Interviewer: The target is lactoferrin binding protein from Campylobacter: MKKSLLFVALCAFAGQLAAAEMPAACEEYKKVSYDFIDSMAKQAQAQGKKDFDVAATKKEFEADYASIKKMSKEEQESTCNQGIAEVKELENMLKMMGSIK

The starting nanobody, numbered sequentially along its chain, is: QVQLQESGGGLVQAGGSLRLSCAASGNTFSLGAQGWYRQAPGKEREFVAGIFKADGGYADSVKGRFTISRDNAKNTVYLQMNSLKPEDTAVYYCAAFDLYSLRMYWGQGTQVTVSS

In silico complex, binder last:
């Protein structure tokens, strides 16, 4: 569906003991994504802005995450590491633009 | 679902100017921050300029020489590069963030070569 989710590179796979759980990288991806969404929501509310739709963003994240759950453990880890890097790069871009601290 | 296409790169002498374009197509409704990165041979990709709403921001190495702007009707972001230096030689990549999915989209890059 999304191109970024289709570019999965090989990597270490999670152990079979975590067959029902997502790799650690994916728990981190969820954490950094939610932290970012919540930070942007607080900033938008403080400024009275409507530019950042929190509910839509969380809904899209959950849809992406559900599709990641369908991947192999190796693909999950690679996809989630890419997602972490992308959220951090967005934060860096906004900081360099003076839009956030 | 979002595709970015750069254009406007090329060879130019030091002191010259180029204007890069980045046309966005597909489902662009939720795109928020957009910008330019560059990567010289053997170096890491670095931020050049970004635009969010009407506010632009720049890396220190390009401030005063480069200007980012956006034409919303054309879904196109521009990078006006003036007073070019050999150190500006790189592949320039357009990037966009979808605020809906928190995903980055990248163009394929356009080569800018500044001769001394």

Designer: Every structure and binding outcome here is computed, and none is measured.

Interviewer: The first variant is D55A, in CDR2, where Asp55 grazes the target's Met97. How does it compare with the starting design?

Designer: It is predicted to underperform, so the start remains our baseline. No reliable pose emerges, and so faint an original contact doesn't explain the loss.

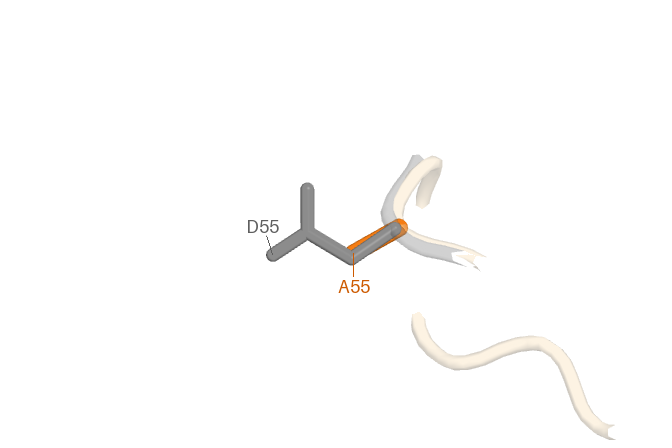
D55A is overlaid on the earlier pose, old side chain gray and new orange, with no target residue (blue in other close-ups) near enough to draw. Throughout, dashed lines are the polar contacts of just the one model drawn; the text counts only contacts that most of the models share.

Interviewer: Next door, Gly56 has no consistent target contact. How does G56T alter recognition?

Designer: Predicted recognition improves, and G56T enters the baseline. Thr56 only brushes the target's Met97, but the binder's Asp55 gains a hydrogen bond to target Ser99. Threonine, less flexible than glycine, may steady the loop.

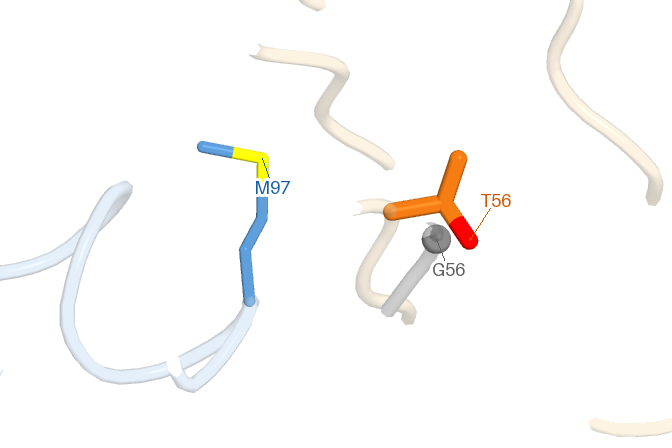
G56T is shown with target Met97.

Interviewer: Asp55 now rests against target Met97 and Ser99, hydrogen-bonding to the serine. What does D55L do to binding strength?

Designer: Predicted strength falls sharply, with no dependable pose. Leucine's side chain cannot make that bond. Taken with the alanine result, this suggests the position favors a polar group.

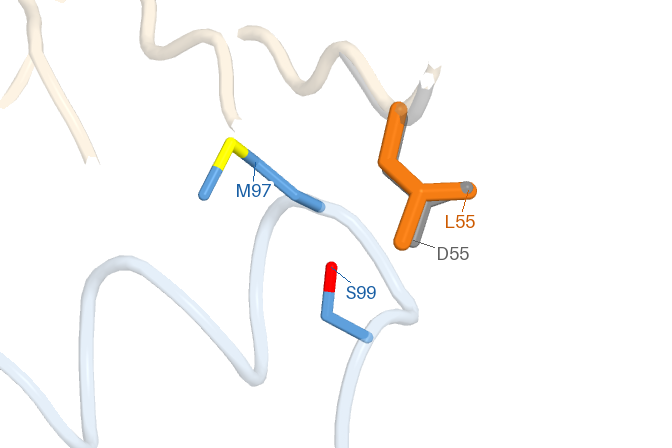
D55L is overlaid on the earlier pose, with target Met97 and Ser99.

Interviewer: In CDR3, Met104 packs against target Glu86 and hydrogen-bonds to it through the backbone. Would M104A hold more firmly?

Designer: No, about as firmly in the model, so it isn't adopted. Ala104 still touches Glu86, suggesting the long side chain is dispensable.

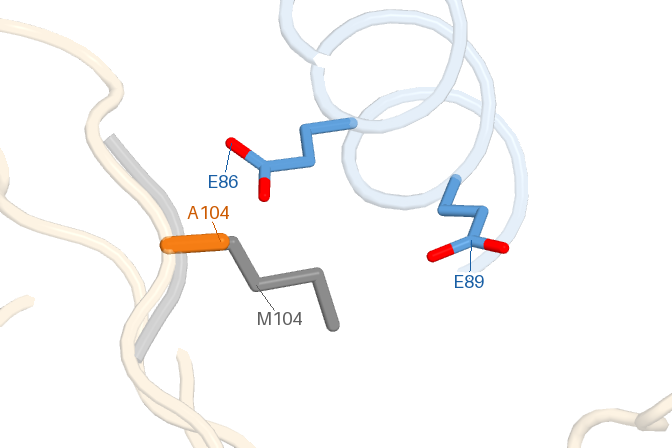
M104A is shown with target Glu86 and Glu89.

Interviewer: Ala33, in CDR1, lightly touches target Leu90, Met93, Leu94 and Met97. What's the outcome of A33V?

Designer: No meaningful shift is predicted, and alanine stays. Valine sits more closely against the first three, but that extra hydrophobic contact apparently buys nothing.

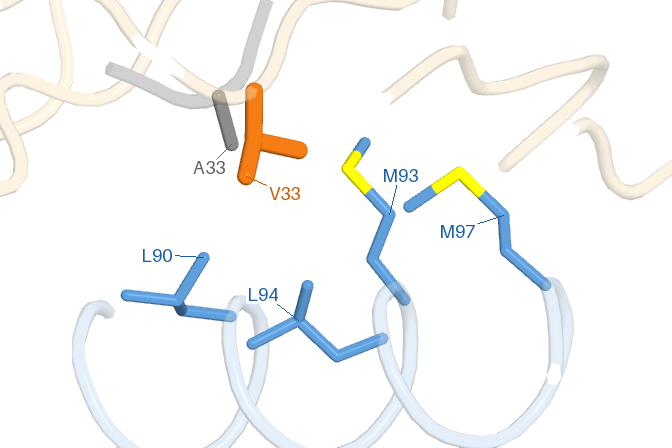
A33V is shown with target Leu90, Met93, Leu94 and Met97.

Interviewer: Gly50, in CDR2, skims target Met93 and Met97. Would G50Q make binding worse or better?

Designer: Much worse, by the prediction, and the model cannot place the binder confidently. There may be little room for a side chain beneath those methionines.

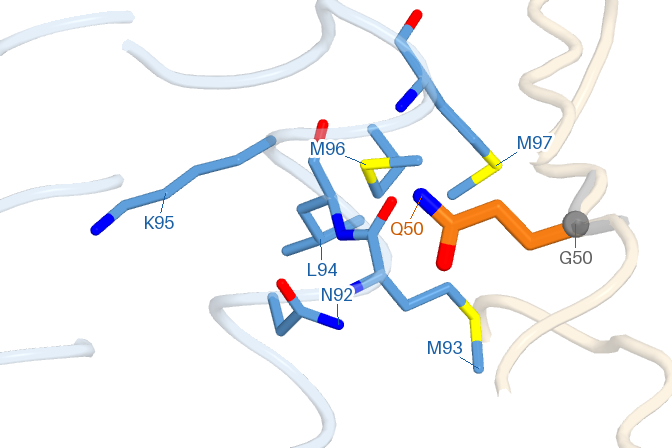
G50Q is overlaid on the earlier pose, with target residues including Met93, Met96 and Met97.

Interviewer: Now F97W together with M104A. CDR3's Phe97 lies against target Glu86, Glu89, Leu90 and Met93, while Met104 meets Glu86. How does the pair compare?

Designer: It is predicted to outperform the baseline, and both edits carry forward. Trp97 keeps the packing on Glu89, Leu90 and Met93 and hydrogen-bonds to Glu86's backbone, while Ala104 retains methionine's contacts. Since M104A alone is neutral, tryptophan probably drives the gain: its ring offers a hydrogen-bond donor that phenylalanine lacks.

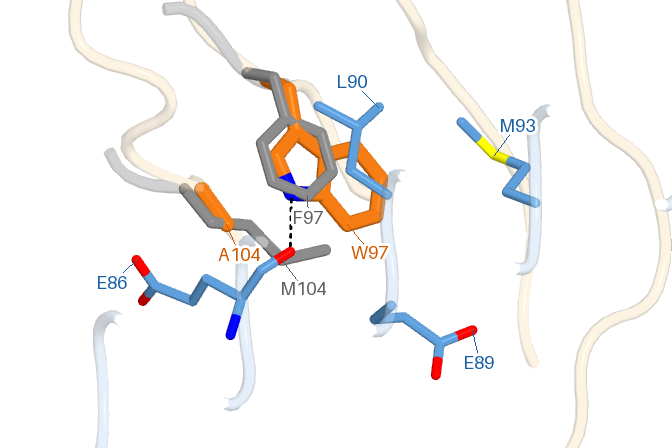
F97W and M104A are shown with target Glu86, Glu89, Leu90 and Met93.

Interviewer: CDR1's Gly35 grazes target Met93, and CDR2's Gly57 grazes Met96 and Met97. How do G35S and G57N together affect recognition?

Designer: Predicted recognition worsens greatly, leaving no trustworthy pose. Either new polar side chain could crowd the methionines or disturb the binder's backbone, and their effects can't be separated.

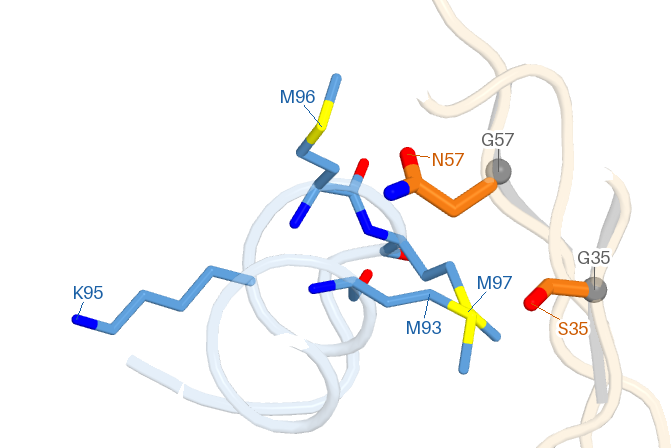
G35S and G57N are overlaid on the earlier pose, with target Met93, Lys95, Met96 and Met97.

Interviewer: Back at Gly50, with its light touch on target Met93 and Met97, what is the impact of G50I?

Designer: Computed binding strength drops steeply. Ile50 does pack against both methionines, and the binder's Phe52 and Asp55 gain contacts, so the contacts don't explain it. With both polar and hydrophobic replacements faring badly, I suspect size is the problem.

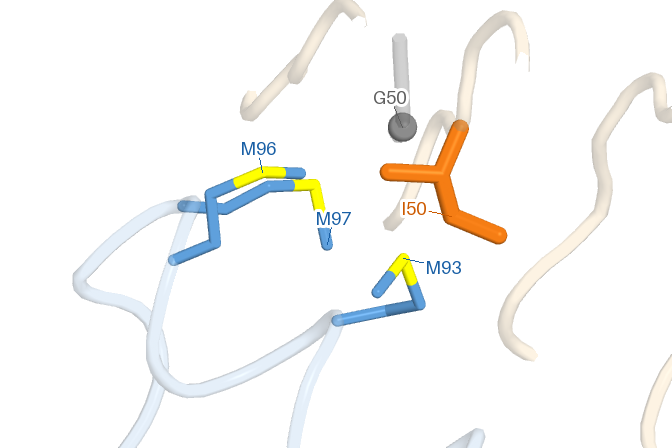
G50I is shown with target Met93, Met96 and Met97.

Interviewer: Ala104 touches target Glu86 and bonds to it through the backbone. Would A104Y give a firmer hold?

Designer: No, a far weaker one is predicted. Tyr104 trades Glu86 for hydrogen bonds to target Ser4 and Leu90, and the binder's Trp97 loses its Glu86 bond and Glu89 packing. Flexible methionine is tolerated here, but a broad, rigid ring seems to disrupt its neighbor.

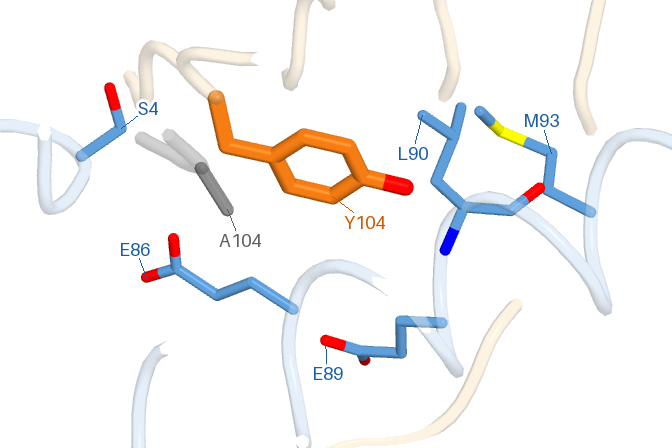
A104Y is shown with target Ser4, Glu86, Glu89, Leu90 and Met93.

Interviewer: Tyr100, in CDR3, leans on target Thr57 and Glu60. What comes of Y100R?

Designer: The prediction shows no real change, so tyrosine stays. Arg100 touches Glu60 without forming a salt bridge, which may be why the opposite charge brings no benefit.

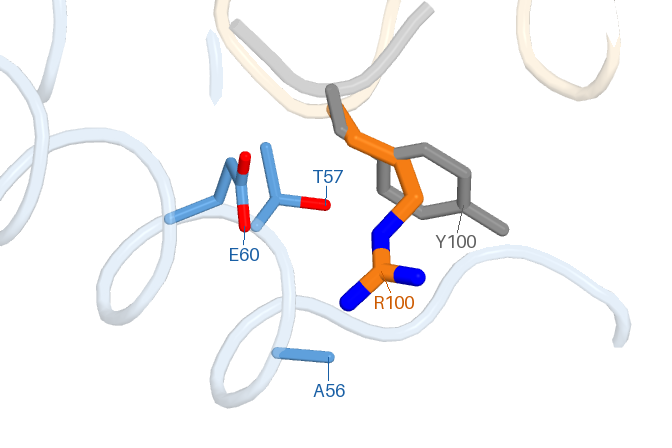
Y100R is shown with target Ala56, Thr57 and Glu60.

Interviewer: Would Y100L, replacing that same tyrosine against Thr57 and Glu60, be worse or better?

Designer: Neither, in the model, and the baseline stands. Leu100 also keeps only the Glu60 contact. Aromatic, charged and aliphatic residues all serve, suggesting a permissive position.

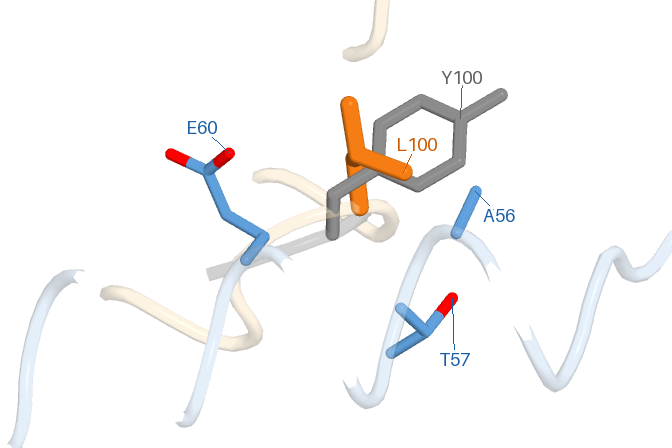
Y100L is shown with target Ala56, Thr57 and Glu60.

Interviewer: Trp97 bonds to the backbone of target Glu86 and covers Glu89, Leu90 and Met93. How does W97L compare?

Designer: It is predicted to underperform by a wide margin. Leu97 reaches only Leu90, the pose moves, and the binder's Tyr100 contacts and Ala104 hydrogen bond disappear. A large aromatic ring here probably anchors CDR3.

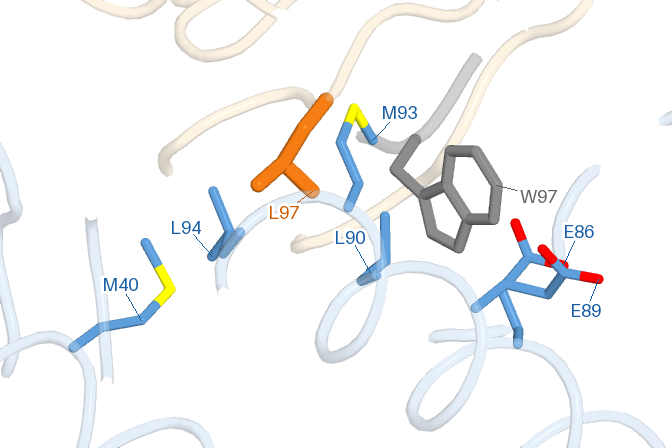
W97L is shown with target residues including Glu86, Glu89, Leu90 and Met93.

Interviewer: Gly50 skims target Met93 and Met97, and CDR3's Leu102 nestles against target Phe36, Ile37 and Val87. What do G50N and L102I together do to recognition?

Designer: Modelled recognition deteriorates badly, and no convincing pose is found. The other replacements of Gly50 make asparagine a suspect, but isoleucine's different branching could matter too, and neither edit appears alone.

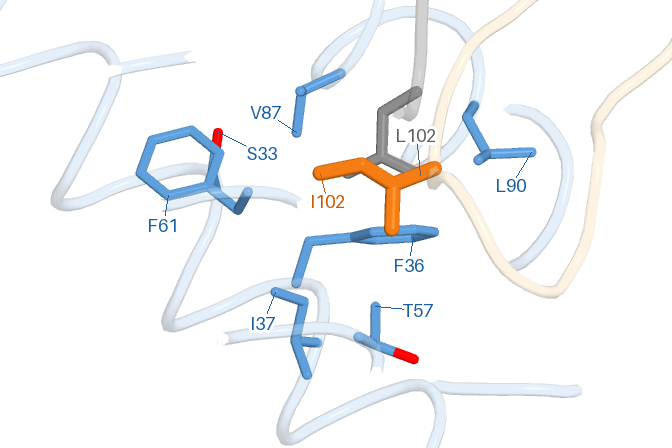
L102I is shown with target residues including Phe36, Ile37 and Val87.

Interviewer: Ala33 lightly touches target Leu90, Met93 and Leu94. How does A33L affect binding strength?

Designer: Predicted strength decreases, although Leu33 packs against all three and Met97 as well. The contacts don't account for that; perhaps the space admits valine but is tight for leucine.

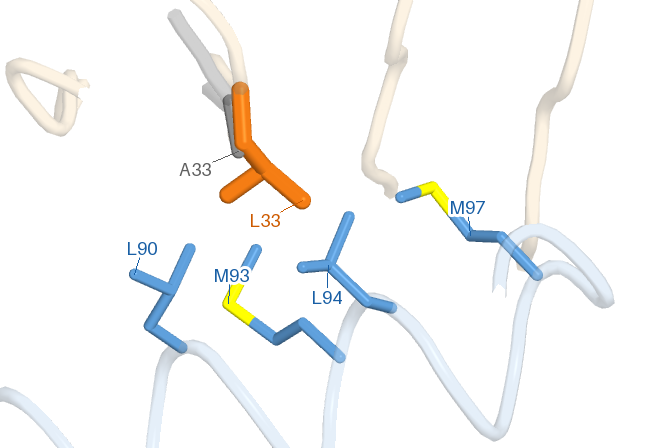
A33L is shown with target Leu90, Met93, Leu94 and Met97.

Interviewer: Ser101, in CDR3, makes faint contact with target Tyr29, Glu60 and Asp64. Would S101K hold more firmly?

Designer: Yes, the prediction is firmer, and S101K joins the baseline. Lys101 packs against Glu60, and the binder's framework Trp106 gains a hydrogen bond to target Glu86. A positive charge plausibly suits this acidic patch, though the lysine shows no salt bridge.

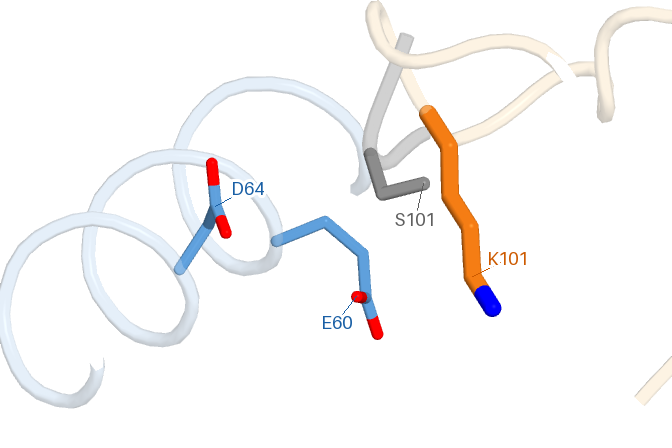
S101K is shown with target Glu60 and Asp64.

Interviewer: Which design is best overall?

Designer: The one carrying G56T, F97W, S101K and M104A. It is predicted to bind far better than the start, with moderate confidence in the interface: QVQLQESGGGLVQAGGSLRLSCAASGNTFSLGAQGWYRQAPGKEREFVAGIFKADTGYADSVKGRFTISRDNAKNTVYLQMNSLKPEDTAVYYCAAWDLYKLRAYWGQGTQVTVSS

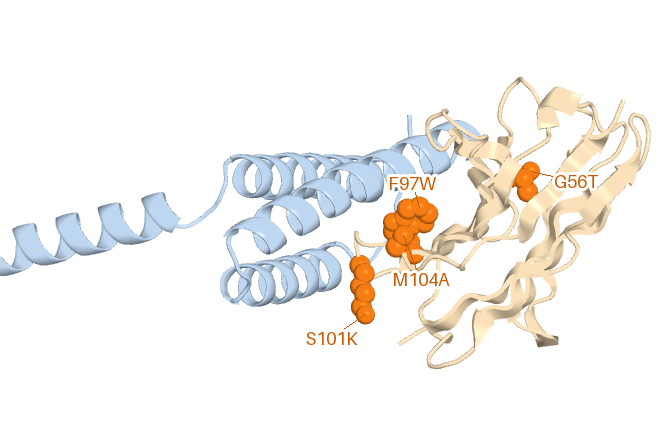
The final complex shows the target in pale blue, the binder in pale orange and the changed side chains as orange spheres.

Interviewer: What does this target want from a binder?

Designer: The predictions favor aromatic packing along the target helix bearing Glu89, Leu90, Met93, Met96 and Met97. The binder's Trp97 is central, supported by Phe52 and framework Tyr37 and Phe47, while its Leu102 fills a hydrophobic patch at target Phe36, Ile37 and Val87.

Around that core they favor polar partners. The binder's Lys101 and Arg103 meet target Glu60 and Asp64, and its Lys53 pairs with target Asp51. Its Asp55, with threonine next door, bonds to target Ser99, while its Trp106 and the backbone of Ala104 bond to target Glu86.

On the binder, position 100 is forgiving. The predictions favor keeping glycine at 50, a small residue at 33 and, less certainly, glycines at 35 and 57. They argue against a nonpolar residue at 55, a bulky ring at 104, or giving up the aromatic at 97.